The starting design was a 124-residue nanobody (VHH) modelled against NrdH-redoxin, with its CDR3 loop lying across the target and CDR1, CDR2 and part of the framework alongside. Nothing here was made or tested in a lab, so the structures and binding effects are all predictions.

Target: MPAPRLTLLGKPGCHLCDDARAVVLEVAGERGLELEERDILQDPELLDRYAEEIPVLLIDDRVHTIWRVDPERLRRALDEREASA

Starting nanobody: EVQLVESGGGLVQPGGSLTLSCAASGFTFIIEFMAWYRQAPGKKRELVAGIDSHGNPKYMDSVKGRFTISRDNAKNSVYLQMNSLRAEDTAVYYCATIEGETVPLSPRNVFNLWGQGTLVTVSS

Co-folded model of the target and the binder:
């Protein structure tokens, strides 16, 4: 079973993105997971689509949350992913 | 069937106030995210305000201090109190949510369920 892929969509200078990154890194670190970060300013399709919803956290390319990351909700989502695999 | 129904739109003078309501039906769980978007003629639809299940709000800069988003989780309802209205606030206002615990990445928007919209006109 492959490890979950965590991707955070954001941009430089985004306060909510900085807060979200800190939470995701804490939870990912507990599980030995890496976080991929994407700067939407470098991708016109992502910018057009997500400019108002960042930060967006993806688990396996599916939207888990926007704007803020709740660490307990993220832990539960990762637990549920493992249980259903 | 899950549905979002907006209400509270109307004609108001500059400086006036309106309260928009959005009722969600057909859901068996507390909806995690609810938001108001608006679209003026010839303009791109834009986020106005959003709120998570814990009541943490997000506002676009032009409405901060004038608009307040709130929700009633028992009724699965979200409200937008709009004060100090200006002509540039004229738009169709849409309620939106994410149906499902996770959703596929979409080419248009993370929000996958939308209401029909309620028109707000700010005119003297």

Numbering runs sequentially along each chain, without an antibody scheme. In CDR3, V103 paired backbones with target V63, L105 rested on target Y50 and L58, and V110 lay against target Y50, E53 and I66. The binder's F33 and F111 covered target I66 and W67, while its E32 formed a salt bridge with target R73. Each trial was compared with the parent sequence, meaning the best design up to then.

Trial 1 changed G to F at position 50, L to W at 105 and V to D at 110, and was predicted to destabilize the complex severely. No reliable pose emerged, so the contacts offer no explanation. Two bulky rings and a carboxylate at a largely hydrophobic site were all plausible liabilities.

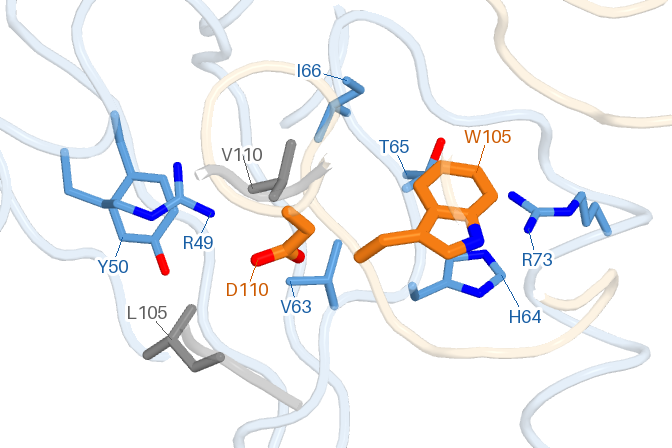
L to W at 105 and V to D at 110, overlaid on the earlier pose, with old side chains gray, new ones orange and target residues including Y50, V63 and I66 blue. The close-ups each come from a single predicted structure, whose polar contacts are dashed; only those that persist from model to model count as bonds in the text.

Trial 2, V to L at position 103 with L to P at 105, appeared to compromise predicted binding. Binder L103 still touched target V63 but lost the backbone pairing, and P105 gave up target Y50 and L58. Proline has little reach and restricts the backbone, which may have disturbed the loop.

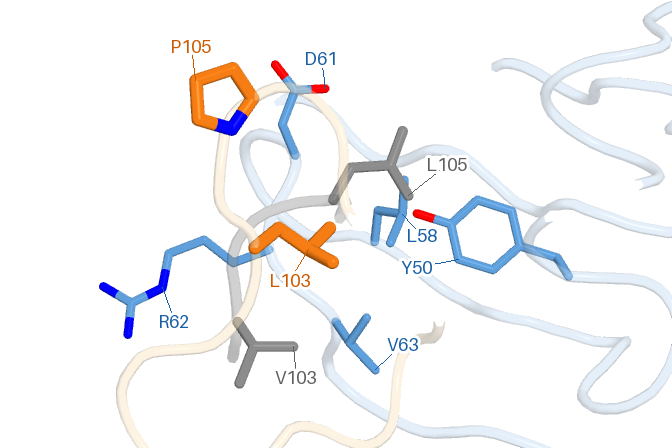
V to L at 103 and L to P at 105 near target Y50, L58 and V63, with the old binder overlaid on the new pose.

Trial 3 changed F to H at position 33 and N to F at 56, and the variant was predicted to bind better. Binder H33 kept the packing on target T65, I66 and W67 and added a hydrogen bond to the I66 backbone, which a phenyl ring cannot make. Binder F56 reached target L16 as well as R68. Either could have helped, and both entered the parent sequence.

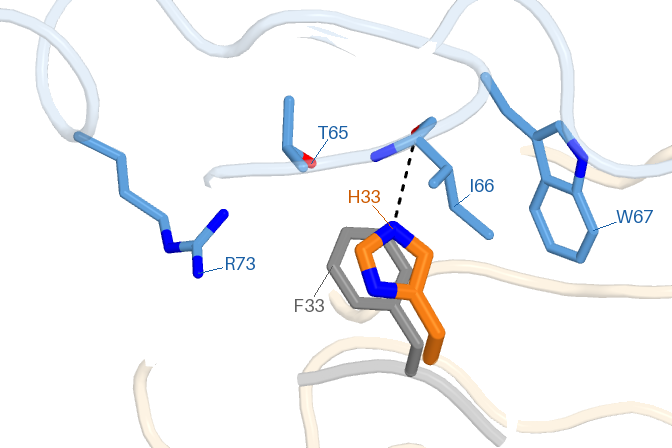
F to H at 33 beside target T65, I66 and W67.

Trial 4 combined E to R at position 32, F to S at 56 and S to G at 106, and greatly destabilized the modelled complex. The charge reversal removed the salt bridge to target R73, the small serine lost target L16, and G106 only grazed target R49. A new salt bridge from binder D52 to target R68 apparently could not compensate.

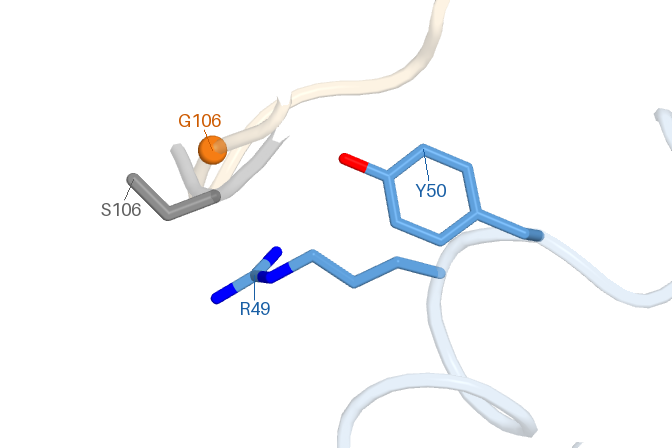
S to G at 106 beside target R49 and Y50.

Trial 5, I to T at position 30 with S to P at 106, appeared neutral in the prediction. Binder position 30 had no lasting contact either way. P106 lost the backbone hydrogen bond to target R49, while binder V110 and F111 gained such bonds to target E53, so gains and losses may have cancelled. Neither substitution was kept.

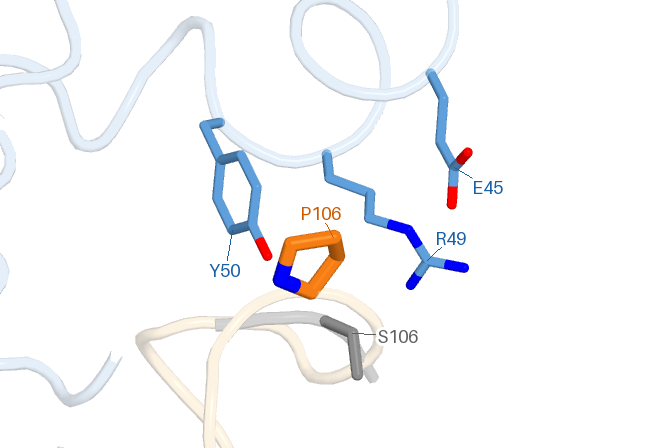
S to P at 106 near target E45, R49 and Y50.

Trial 6 changed T to D at position 102 and V to I at 103, giving a variant expected to bind about as well. Their backbone hydrogen bonds to target R62 and V63 survived while some side-chain contacts went, suggesting that this stretch relied mainly on its backbone. The parent sequence stayed.

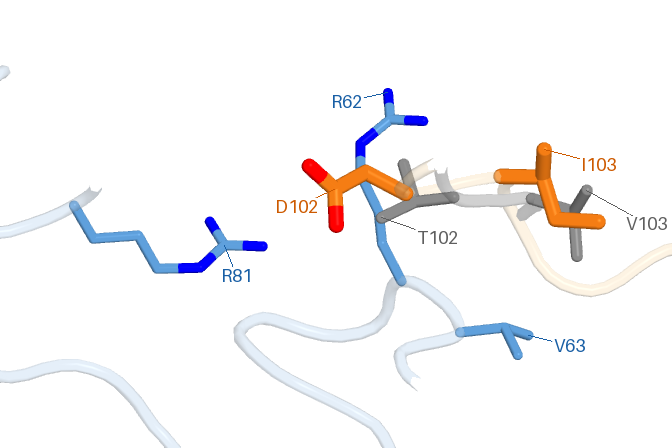
T to D at 102 and V to I at 103 beside target R62 and V63.

Trial 7 brought P to T at position 57, P to L at 104 and S to G at 106, and was predicted to stabilize the complex greatly. Where proline had only brushed target R62, L104 packed against target Y50, L58 and D61 and paired backbones with D61. Leucine offers both hydrophobic reach and the backbone NH that proline lacks, a plausible explanation, although it was not tried alone. Binder T57 made no steady contact, and G106 kept the backbone bond to target R49. All three were carried forward.

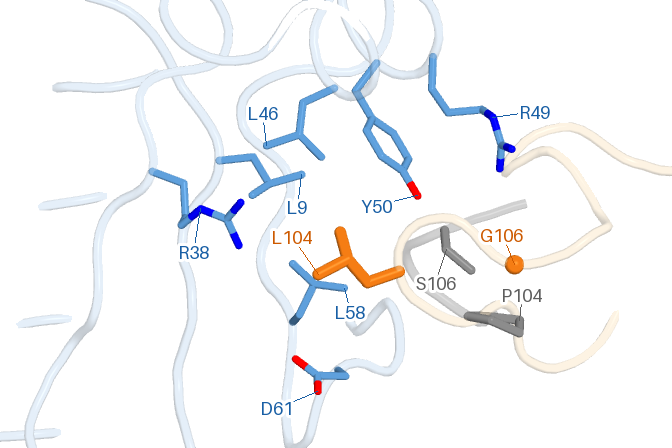
P to L at 104 and S to G at 106 near target R49, Y50, L58 and D61, with the old binder overlaid on the new pose.

Trial 8, with I to D at position 98, L to D at 105 and V to L at 110, appeared to compromise predicted binding badly. Binder I98 had touched target I66, and L105 had come to lie along target E45, L46, R49 and Y50. Neither aspartate held a contact, probably because a short, charged side chain replaces hydrophobic packing poorly. Binder L110 kept valine's partners and added target V63.

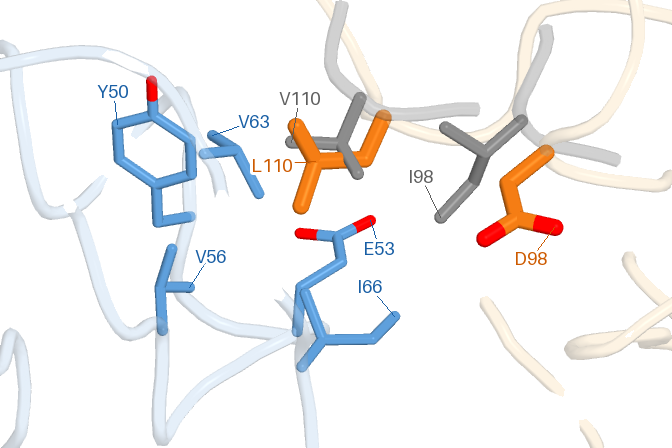
V to L at 110 and I to D at 98 near target Y50, E53, V63 and I66.

Trial 9 changed S to I at position 53, L to I at 104 and R to G at 108, and the variant was predicted to bind worse. Binder I53 found no partner, while G108 bonded to target R49 through its backbone. I104 kept most of leucine's contacts and added target L9, but neighbouring L105 lost target E45, L46 and R49. That loss may have outweighed the gains.

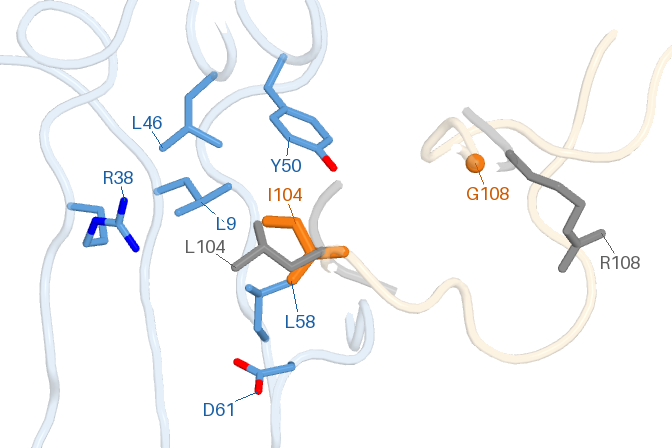
L to I at 104 and R to G at 108 near target L9, Y50, L58 and D61.

Trial 10 combined G to S at position 50, I to V at 51 and V to P at 110, with severe destabilization as the computed outcome. There was no dependable pose to interpret. Proline may have distorted the loop where valine had met target Y50, E53 and I66, but the other two substitutions lay near target W67 and cannot be excluded.

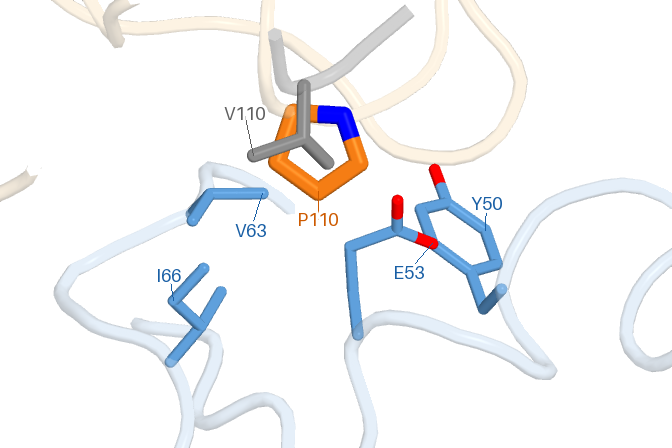
V to P at 110 with target Y50, E53, V63 and I66.

Trial 11, E to G at position 101 with V to I at 103, appeared to weaken modelled binding. Glycine replaced a salt bridge to target R62 with a backbone hydrogen bond, and I103 only skimmed that arginine. Since I103 had been tolerated in trial 6, the lost charge is the likelier cause, though the parent sequence differed then.

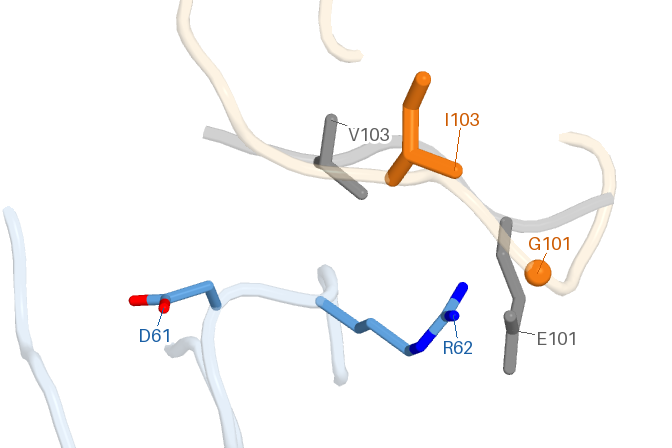
V to I at 103 and E to G at 101 beside target D61 and R62.

Trial 12 changed H to Y at position 33 and N to G at 112, and the variant was expected to bind far worse. Tyrosine hydrogen-bonded to target T65 and the R68 backbone but lost histidine's packing and bond at target I66, suggesting that the longer ring fitted poorly. Binder position 112 had no steady contact either way, though glycine could have loosened the loop.

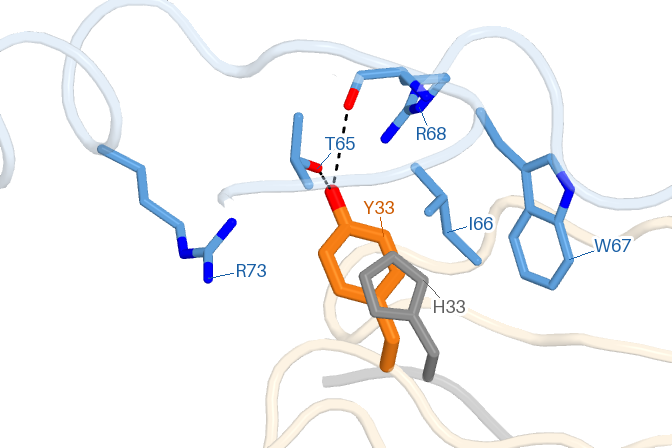
H to Y at 33 among target T65, I66, W67 and R68.

Trial 13 introduced G to N at position 50, V to G at 103 and G to L at 106, and strongly destabilized the predicted complex. Binder N50 gained packing on target W67, and L106 on target D61. However, the pose shifted, taking binder H33 off target W67 and L104 off target Y50. The glycines at 50 and 106 may have left room that the earlier fit needed.

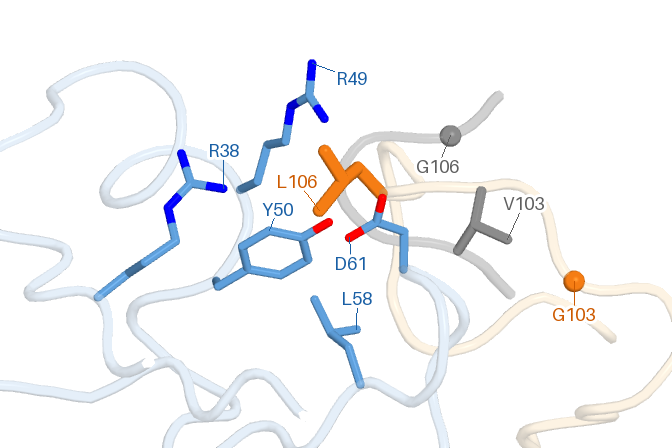
G to L at 106 and V to G at 103 near target R49, Y50 and D61, with the old binder overlaid on the new pose.

Trial 14, H to G at position 54 with L to S at 105, appeared to reduce predicted binding. Glycine lost the hydrogen bond to target R73, and serine lost leucine's whole footprint along the target helix around L46 and Y50. Both replacements were probably too small to reach.

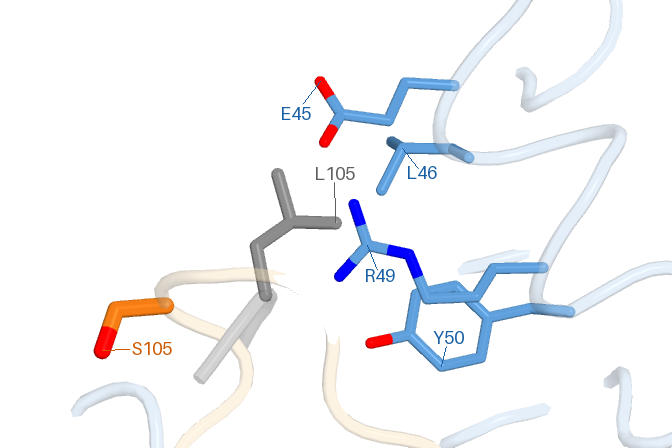
L to S at 105 beside target E45, L46, R49 and Y50.

Trial 15 changed F to E at position 56 and L to R at 104, giving a variant computed to bind far worse. Binder E56 kept target R68 but lost L16 and W67. Binder R104 left target Y50 and L58, and the pose moved. Both substitutions put charge where hydrophobic side chains had packed, a likely reason for the drop.

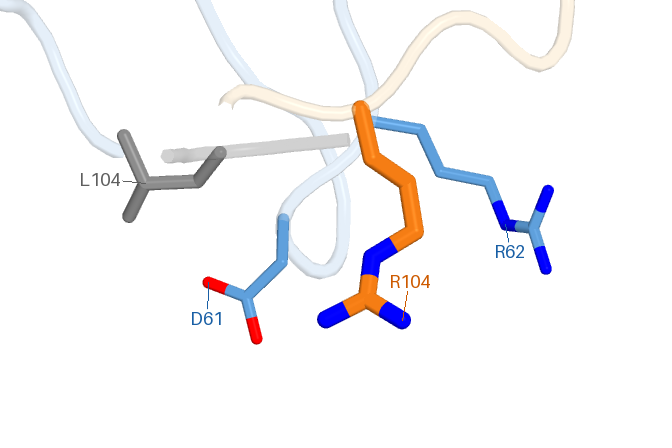
L to R at 104 near target D61 and R62, with the old binder overlaid on the new pose.

Trial 16 paired H to Y at position 54 with E to W at 101, and was predicted to destabilize the complex. Tyrosine lay against target D70 and R73, and tryptophan against target R62. These contacts replaced a hydrogen bond and a salt bridge, suggesting that the two arginines were better served by polar partners.

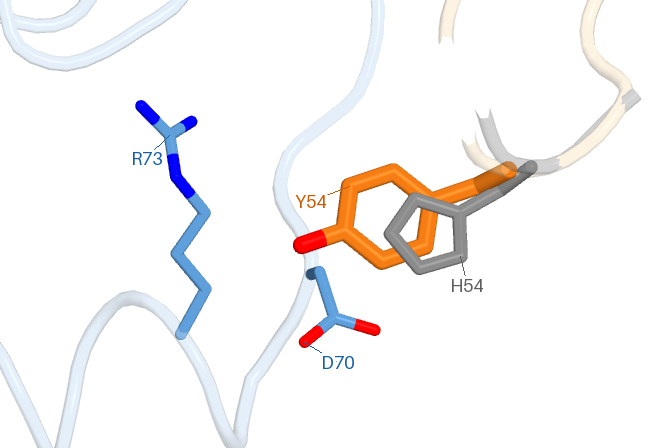
H to Y at 54 beside target D70 and R73.

Trial 17, with I to L at position 98, E to H at 101 and N to Q at 109, appeared to impair computed binding. Binder L98 kept target I66 and added V63, but H101 lost the salt bridge to target R62 and Q109 the hydrogen bond to target R49. Those polar losses probably contributed, as may the loss of packing between binder L104 and target Y50.

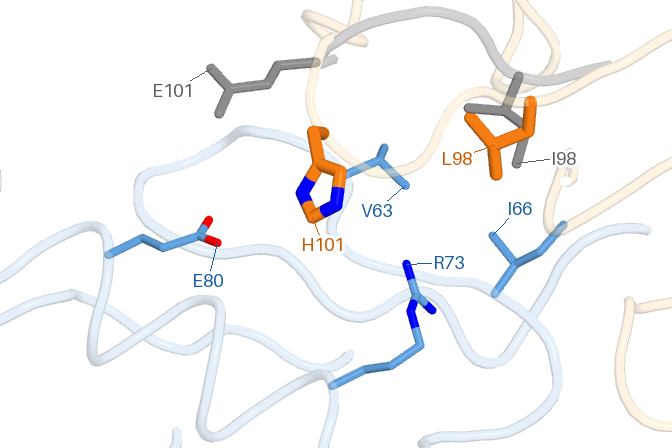
E to H at 101 and I to L at 98 near target V63, I66 and R73, with the old binder overlaid on the new pose.

The best design overall came from trial 7 and differed from the start by H33, F56, T57, L104 and G106. It was predicted to bind far better than the starting nanobody, with a confidently modelled interface.

Final nanobody: EVQLVESGGGLVQPGGSLTLSCAASGFTFIIEHMAWYRQAPGKKRELVAGIDSHGFTKYMDSVKGRFTISRDNAKNSVYLQMNSLRAEDTAVYYCATIEGETVLLGPRNVFNLWGQGTLVTVSS

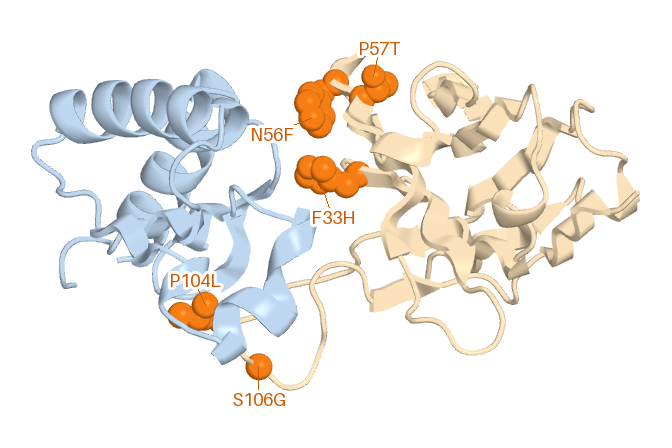
The whole final complex, with the target pale blue, the binder pale orange and the side chains that differ from the start as orange spheres.

For this target, the predictions favored a hydrophobic CDR3 face: L104 on target Y50 and L58, L105 along the helix around target L46, and I98, V110 and F111 around target I66. Backbone bonds from binder 102, 104 and 106 to target V63, D61 and R49 held that loop in place. Near target W67, they favored a compact hydrogen-bonding ring at binder 33 and a hydrophobic aromatic at 56. Target arginines were matched by polar partners, with binder E101 on R62, E32 and H54 on R73, and N109 on R49.

The predictions disfavored variants with charge at binder 56, 98, 104, 105 or 110, larger residues in place of G50, tyrosine at 33, or any of the tried replacements for E101 or L105. Because the substitutions always came in groups, each of these single-position preferences remains an inference.